Biochemist: The target is a bile-acid 7-alpha-dehydratase from Pseudonocardiaceae: MDATHLATLEHIKRAKYRYLRCVDLKRWDELADTLTPDATAEYGTPALGKTLSFTGRDEILDFLRNTLGGDAIVTTHSAGQPEIDIDGDTATGTWHFDDKVIAAEHHTVITGSAFYEDRYERGDDGTWRIAHTGYLRLYETTMSTKDIPSLTITTNPPAPTATH

The starting design is an 85-residue minibinder: RIEEIREFFAEGKYEEAADEAEELADEAVESGDEELREEVAELIEELMQLFAEEDDVSIASLAVKLQLSYNSFKMEIARAEADNN

In silico complex, binder last:
């Protein structure tokens, strides 16, 4: 593995880091730049008993904005332990991740773990972007905040939507 | 009221169907009507599956939003039953 290969690995990892950060910070315009225009996604949720699949960057963004964009929804995604294989201008990656979702209007905290199964592409501009991202959760837990009367949730205001 | 919600879905009024189902779930919890609770649970499960089968991203998003309400509804009913012990 040479220095060019290691630099490419880091660029791919940073595309994923930016994707996750932008989802959690609700930075939809910056999130769009982490995805190829024809990107696909699969989000597996045990609660629905199926995987939701989307085709095209715009559909992915609309889904994420519609489900996670509200001020009463707070998410964190922590991903790591990547196994990335590069083949020219394409790559695949597997990531373990944990997440937490606070749905304040529903008095609910959701936690879970999964493995991302991603594909990446280097564009004509030399930038690596996510061409496919998908996961199926290993588990999902749901807890009512009403069952823990001493639980207090304090959040910072969301980032302004007018920043690009 | 359940029949009206099904008619909203049949007419393609998906947000209206989801909104009315959520309101009816709140009423079922507050009223303590066990038959209504069972009927609403079945209705919401049906709507979640129907929404998830649609090819439109906004409709698939409604399935996820309704899932949050369904989980909350089930937990409220479980809590009400535990308090009656």
């Amino acid at each position: 593995m040479d220095a060019t290969h290691l630099a490419t690995l880091e660029h791919i990892k940073r595309a994923k880091y930016r994707y996750l950060r932008c989802v959690d910070l609700k930075r939809w315009d910056e999130l769009a730049d982490t995805l190829t225009p024809d990107a696909t996604a699969e989000y597996g949720t045990p609660a629905l008993g199926k995987t939701l699949s989307f085709t095209g960057r715009d559909e992915i963004l609309d889904f994420l904005r519609n489900t996670l964009g509200g001020d009463a929804i707070v998410t964190t995604h922590s991903a790591g332990q990547p196994e990335i294989d590069i083949d020219g201008d394409t790559a695949t990656g597997t990531w373990h991740f944990d997440d937490k979702v606070i749905a304040a209007e529903h008095h609910t905290v959701i936690t879970g773990s999964a493995f991302y199964e991603d594909r990446y592409e280097r564009g004509d501009d030399g930038t690596w972007r996510i061409a496919h991202t998908g996961y199926l959760r290993l588990y999902e837990t749901t807890m009512s905040t009403k069952d823990i009367p001493s639980l207090t949730i304090t959040t910072n205001p969301p980032a302004p939507t007018a920043t690009h | 009221r359940i029949e009206e919600i099904r008619e909203f879905f049949a007419e393609g009024k998906y947000e209206e169907a989801a909104d009315e189902a959520e309101e009816l779930a709140d009423e079922a919890v507050e009223s303590g009507d066990e038959e209504l609770r069972e009927e609403v649970a079945e209705l919401i499960e049906e709507l979640m599956q129907l929404f998830a089968e649609e090819d439109d991203v906004s409709i698939a998003s409604l399935a996820v939003k309704l899932q949050l309400s369904y989980n909350s509804f089930k937990m409220e009913i479980a809590r009400a039953e535990a308090d009656n012990n």

How does it sit?

Structural biologist: Mostly on its fourth helix. Binder Val57, Ala60, Val64 and Leu68 cover a target surface including Phe54, Phe63 and Ala103, while Glu76 and Arg79 reach target Lys146 and Asp147. Its third helix meets target Leu48 and Lys50. Every structure and binding verdict here is computed, not measured.

Biochemist: Binder Arg79 hydrogen-bonds to target Ser144, lies against Lys146 and salt-bridges Asp147. Does p.Arg79Ala help or harm predicted binding?

Structural biologist: It harms it. Alanine only grazes Asp147, probably lacking the reach and charge this site favors.

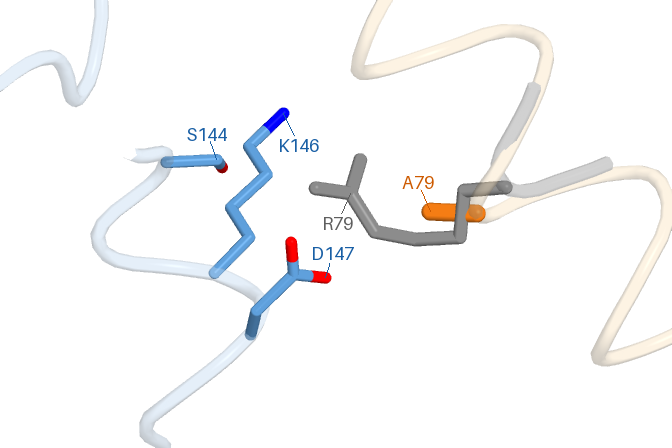
Binder p.Arg79Ala beside target Ser144, Lys146 and Asp147, with the old side chain gray, the new orange and target residues blue. Dashes in these pictures mark polar contacts in a single prediction; a bond that most other predictions lack is treated as absent in the text.

Biochemist: Binder Glu76 rests against target Lys146 in a salt bridge. Does p.Glu76Asp tend to improve or spoil modelled binding?

Structural biologist: It tends to improve it, becoming the current lead. Aspartate keeps the bridge, and its shorter chain may lose less freedom in forming it.

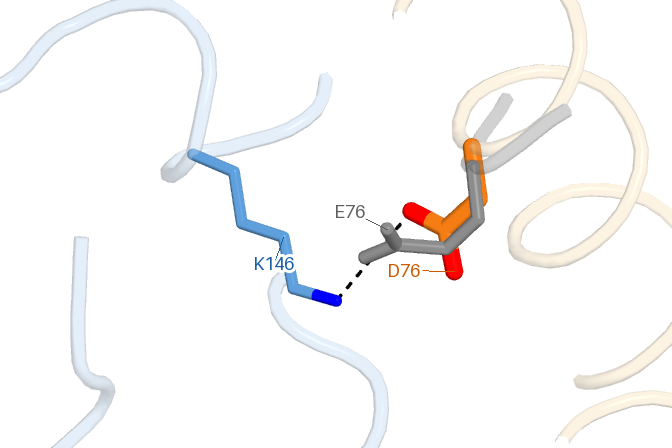
Binder p.Glu76Asp beside target Lys146.

Biochemist: Binder Ser58 brushes target Asn66, and Asn71 skims target Glu140 and Thr142. Is p.Ser58Glu + p.Asn71Arg predicted to strengthen or weaken binding?

Structural biologist: To strengthen it, so both join the current lead. Glu58 hydrogen-bonds to Asn66, despite sitting near the target's like-charged Asp62. Arg71 salt-bridges Glu140, hydrogen-bonds to Thr142 and lies against target Ile110. Longer side chains seem to span the gaps, though neither can claim the credit alone.

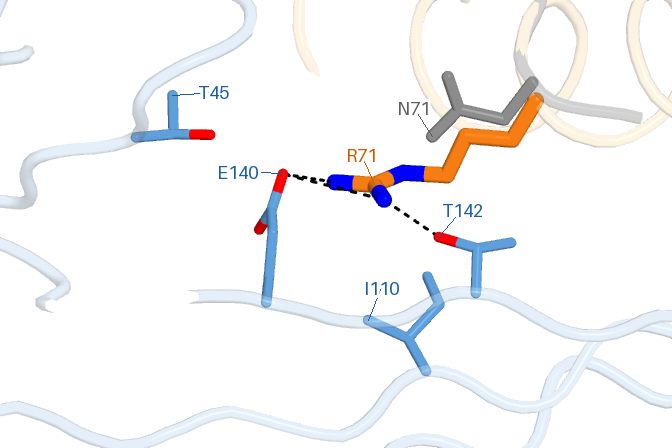
Binder p.Asn71Arg among target Ile110, Glu140 and Thr142.

Biochemist: Binder Asp19, in the second helix, makes no lasting target contact. Would p.Asp19Glu be expected to raise or lower binding?

Structural biologist: Neither, most likely. Glutamate also stays clear of the target, and the current lead stands.

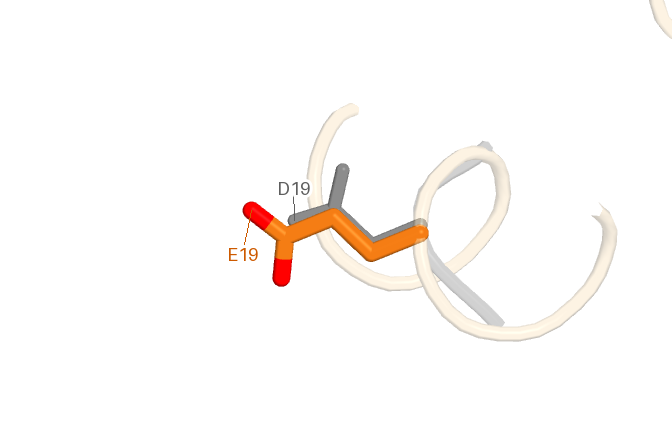
Binder p.Asp19Glu, with no target residue close enough to draw.

Biochemist: Binder Val57 nestles against target Phe54, Asp62 and Phe63, Ser61 hydrogen-bonds to target Asn66, and Arg79 bridges to target Asp147. Does p.Val57Ile + p.Ser61Trp + p.Arg79Thr help or harm?

Structural biologist: It harms predicted binding greatly. Ile57 trades Phe63 for target Glu59, Trp61 presses on Phe63 and Asn66 without the hydrogen bond, and Thr79 loses the bridge. Binder Gln49 and Glu58 lose their hydrogen bonds too. Removing arginine probably contributes, and the added bulk may disturb the helix's seating.

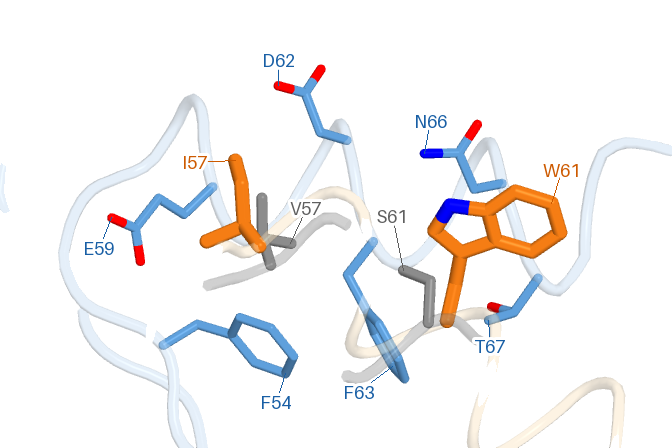
Binder p.Val57Ile + p.Ser61Trp near target Phe54, Asp62, Phe63 and Asn66.

Biochemist: Binder Gln49 hydrogen-bonds to the backbone of target Leu48, and Ser61 to target Asn66. Does p.Gln49Ile + p.Ser61Glu improve or spoil things?

Structural biologist: It tends to spoil modelled binding. Isoleucine's side chain cannot hydrogen-bond and scarcely reaches Leu48. Glu61 still bonds to Asn66 and adds contact with target Phe63 and Thr67, but binder Glu58 and Lys65 lose their bonds to Asn66. Either disruption could be responsible.

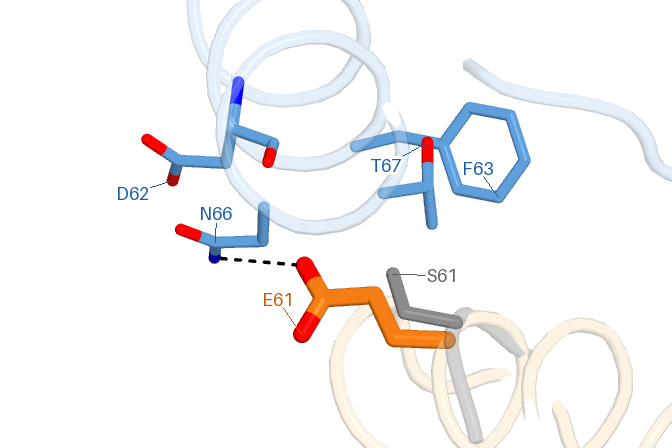
Binder p.Ser61Glu near target Phe63, Asn66 and Thr67.

Biochemist: Binder Glu7 and Glu34, in the first and third helices, have no steady target partners. Is p.Glu7Ala + p.Glu34Pro predicted to strengthen or weaken binding?

Structural biologist: Neither; predicted binding stays about the same. Both replacements remain off the interface, and neither is kept.

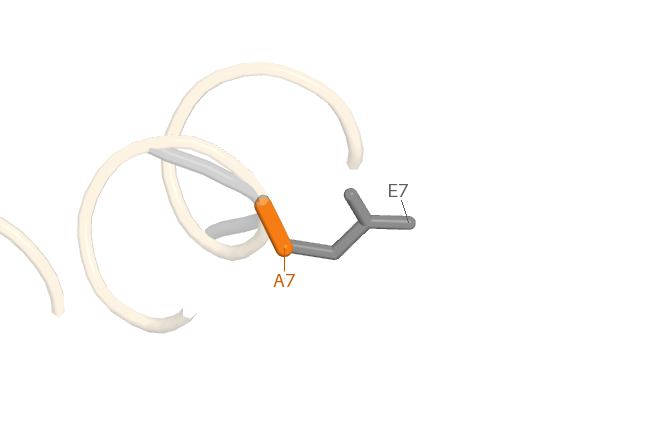
Binder p.Glu7Ala, with no target residue within drawing range.

Biochemist: Binder Val57 sits on target Phe54, Asp62 and Phe63, and Gln67 on target Ala47. Would p.Val57Ala + p.Gln67Glu be expected to raise or lower binding?

Structural biologist: Lower it, most likely. Ala57 keeps both phenylalanines but swaps Asp62 for target Glu59, while Glu67 stays on Ala47. Binder Glu58, Ser61 and Lys65 all lose their hydrogen bonds to target Asn66. A smaller residue at 57 may let the helix shift, though the mutations aren't separated.

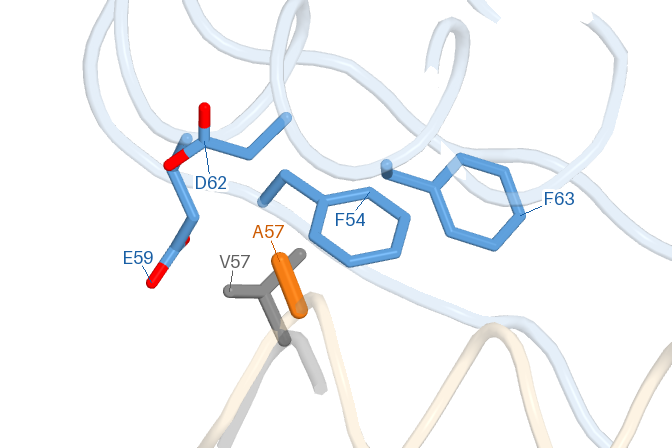
Binder p.Val57Ala near target Phe54, Glu59, Asp62 and Phe63.

Biochemist: Binder Ala17, Asp83 and Asn85 make no persistent target contact. Does p.Ala17Thr + p.Asp83Glu + p.Asn85Gln help or harm?

Structural biologist: Neither, really, in the prediction. The replacements find no partners either, so the current lead is unchanged.

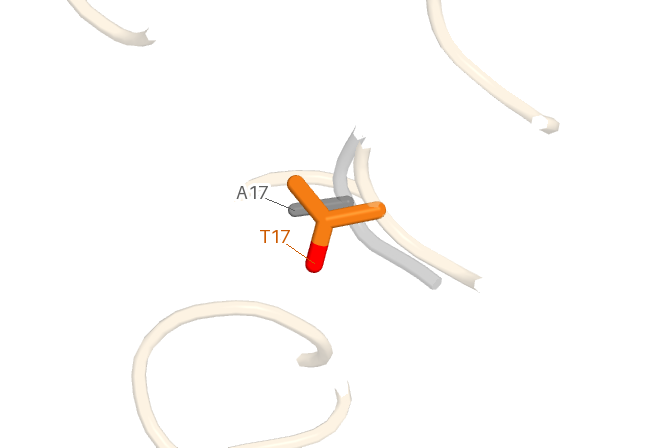
Binder p.Ala17Thr, with no target residue near enough to show.

Biochemist: Binder Ser69 hydrogen-bonds to target His106, Arg71 engages target Ile110, Glu140 and Thr142, and Ile77 has no steady partner. Does p.Ser69Val + p.Arg71Ile + p.Ile77Leu improve or spoil modelled binding?

Structural biologist: It seems to do neither, and isn't kept. Val69 merely brushes His106, Ile71 retains only packing on Thr142, and Leu77 stays clear. Binder Gln67 gains a hydrogen bond to target Thr45, which might compensate, but the contacts don't really explain the tie. Arg71's salt bridge is apparently dispensable here.

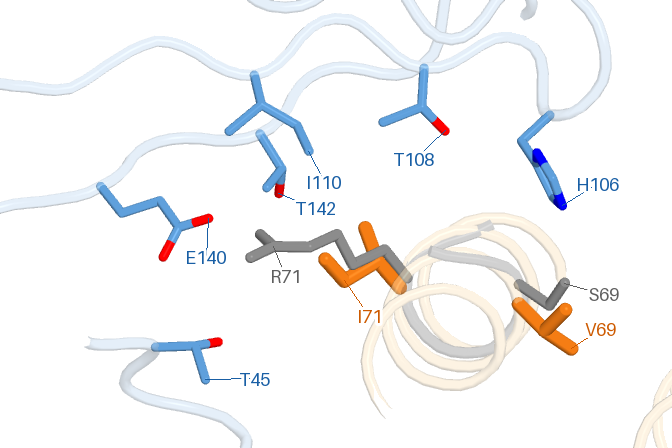
Binder p.Ser69Val + p.Arg71Ile near target His106, Ile110, Glu140 and Thr142.

Biochemist: Binder Ser61 bonds to target Asn66, Arg71 pairs with target Glu140, and Met75 lies across target Thr108, Thr142, Met143 and Ser144. Is p.Ser61Glu + p.Arg71Glu + p.Met75Phe predicted to strengthen or weaken binding?

Structural biologist: To weaken it sharply. Glu61 keeps the Asn66 bond, but Glu71 only skims Thr142, and Phe75 loses Thr108. An acid near Glu140 may be less welcome than neutral isoleucine was, although the other mutations could share the blame.

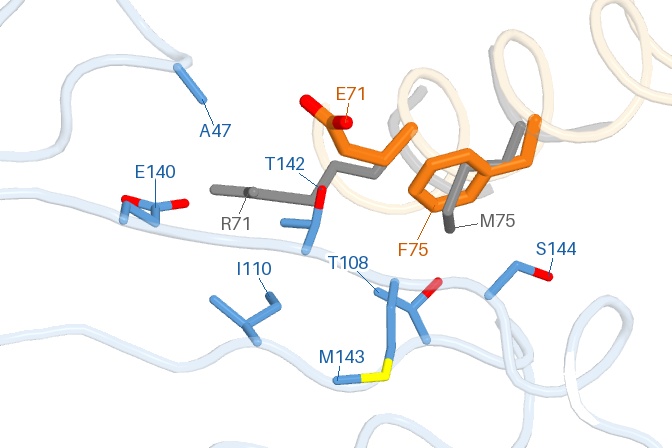
Binder p.Arg71Glu + p.Met75Phe near target Thr108, Glu140, Thr142 and Ser144.

Biochemist: Binder Glu58 and Ser61 both hydrogen-bond to target Asn66. Would p.Glu58Gln + p.Ser61Asp be expected to raise or lower binding?

Structural biologist: Lower it, most likely by a lot. Gln58 hardly reaches Asn66, Asp61 touches it and target Thr67 without hydrogen bonding, and binder Lys65 loses its bond to the Asn66 backbone. Undoing that network probably outweighs removing a negative charge beside target Asp62.

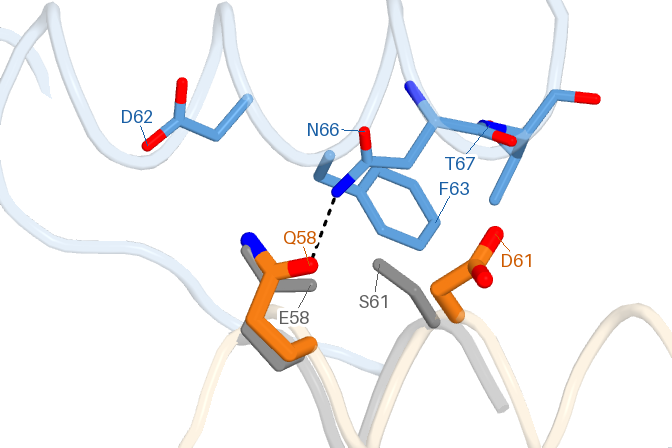
Binder p.Glu58Gln + p.Ser61Asp near target Asp62, Asn66 and Thr67.

Biochemist: Binder Glu58 bonds to target Asn66, Met75 covers target Thr108 and Thr142 through Ser144, and Arg79 holds target Ser144 and Asp147. Does p.Glu58Leu + p.Met75Phe + p.Arg79Ala help or harm?

Structural biologist: It harms predicted binding badly. Leu58 only grazes Asn66, binder Ser61 loses its bond there, Phe75 gives up Thr108, and Ala79 has no steady contact. Weakening polar attachments at both ends of the helix is a plausible cause.

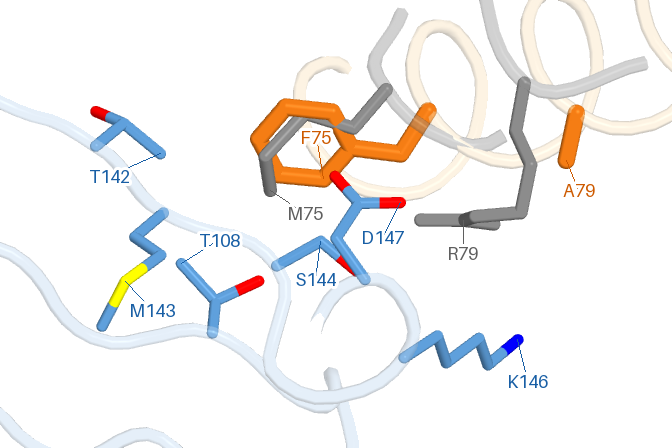
Binder p.Met75Phe + p.Arg79Ala near target Thr108, Ser144, Lys146 and Asp147.

Biochemist: Binder Arg79 engages target Ser144 and Asp147, but also sits by the like-charged Lys146. Does p.Arg79Gly improve or spoil modelled binding?

Structural biologist: It tends to spoil it. Glycine holds none of those contacts and generally suits helices poorly. As with alanine, the lost bonds seem to outweigh any relief from repulsion.

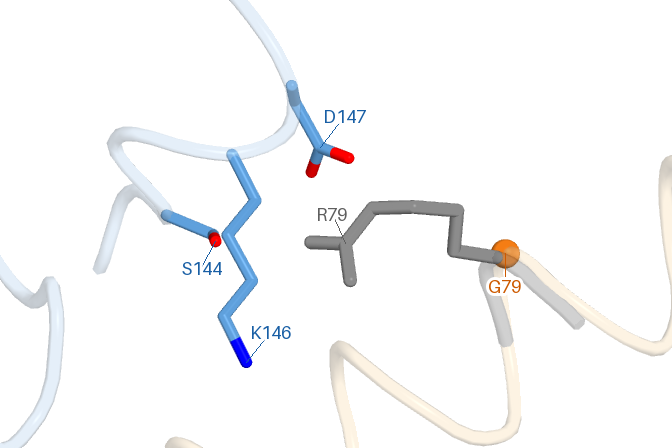
Binder p.Arg79Gly beside target Ser144, Lys146 and Asp147.

Biochemist: Binder Glu34 has no lasting hold on the target. Is p.Glu34Pro alone predicted to strengthen or weaken binding?

Structural biologist: Neither; predicted binding holds roughly level, and it isn't adopted. Proline makes no contact either, and is perhaps tolerated because it sits near the start of its helix.

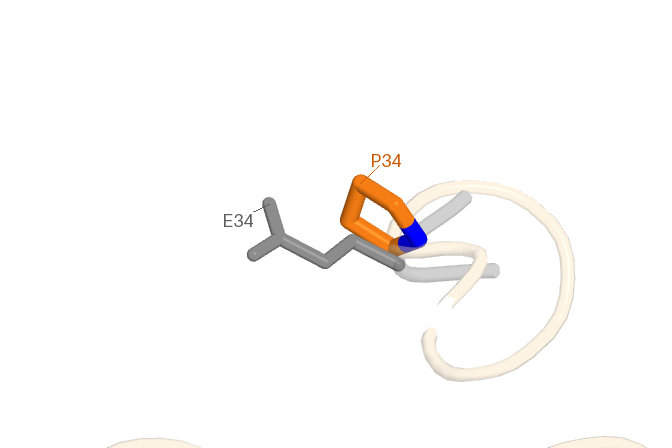
Binder p.Glu34Pro, with no target residue close enough to appear.

Biochemist: Binder Gln67 rests on target Ala47, Ser72 hydrogen-bonds to the backbone of target His106, and Met75 spans target Thr108 and Thr142 through Ser144. Would p.Gln67Glu + p.Ser72Gln + p.Met75Thr be expected to raise or lower binding?

Structural biologist: Raise it, most likely, making this the current lead. Glu67 hydrogen-bonds to target Thr45 and touches Ala47 and Leu48, despite the nearby negative charge of target Glu140. Gln72 trades its hydrogen bond for packing on His106, and Thr75 touches only Ser144. The Thr45 bond may help, but p.Gln67Glu also appeared in a poorer mutant, without that bond, so the gain belongs to the combination.

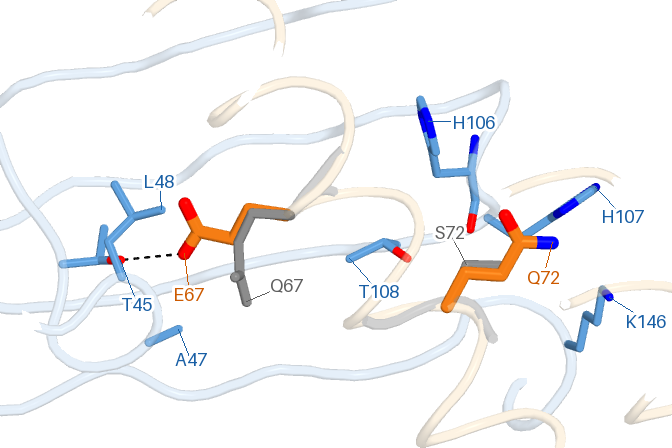
Binder p.Gln67Glu + p.Ser72Gln near target Thr45, Ala47, Leu48 and His106.

Biochemist: Which design comes out best overall?

Structural biologist: That one, carrying p.Ser58Glu + p.Gln67Glu + p.Asn71Arg + p.Ser72Gln + p.Met75Thr + p.Glu76Asp. Its predicted binding is far better than the starting design's, with a confidently modelled interface: RIEEIREFFAEGKYEEAADEAEELADEAVESGDEELREEVAELIEELMQLFAEEDDVEIASLAVKLELSYRQFKTDIARAEADNN

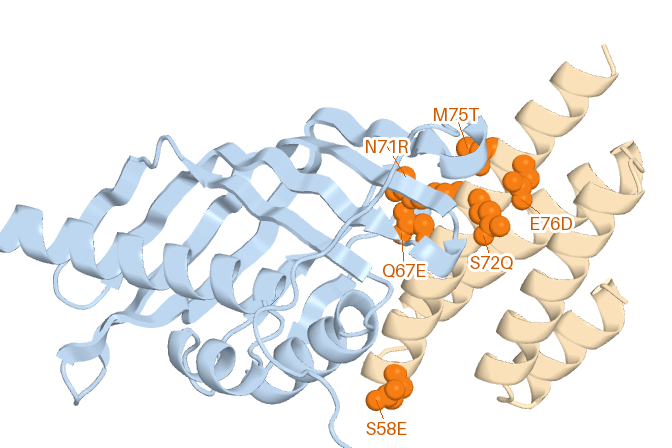
The final complex, with the target pale blue, the binder pale orange and side chains that differ from the start as orange spheres.

Biochemist: So what does this target want from a binder?

Structural biologist: The predictions favor a helix with a nonpolar face and polar attachments at both ends. Binder Val57, Ala60, Val64 and Leu68 supply the face, against target Phe54, Phe63, Thr67 and Ala103. The clearest preferences are for a long cation at binder position 79, reaching target Ser144 and Asp147, and a short acid at 76, opposite target Lys146.

Support is less direct, coming from combined mutations, for binder Glu58 and a small hydroxyl at 61, both bonding to target Asn66. The same goes for the trio of Glu67, Gln72 and Thr75, and for Arg71 near target Glu140, where isoleucine is also tolerated in one combination.

The predictions argue against shortening Arg79 or disrupting the bonds to Asn66. More tentatively, they disfavor replacing Ser61, resizing Val57, or placing an acid at 71 or phenylalanine at 75. Mutations away from the interface leave predicted binding about where it is.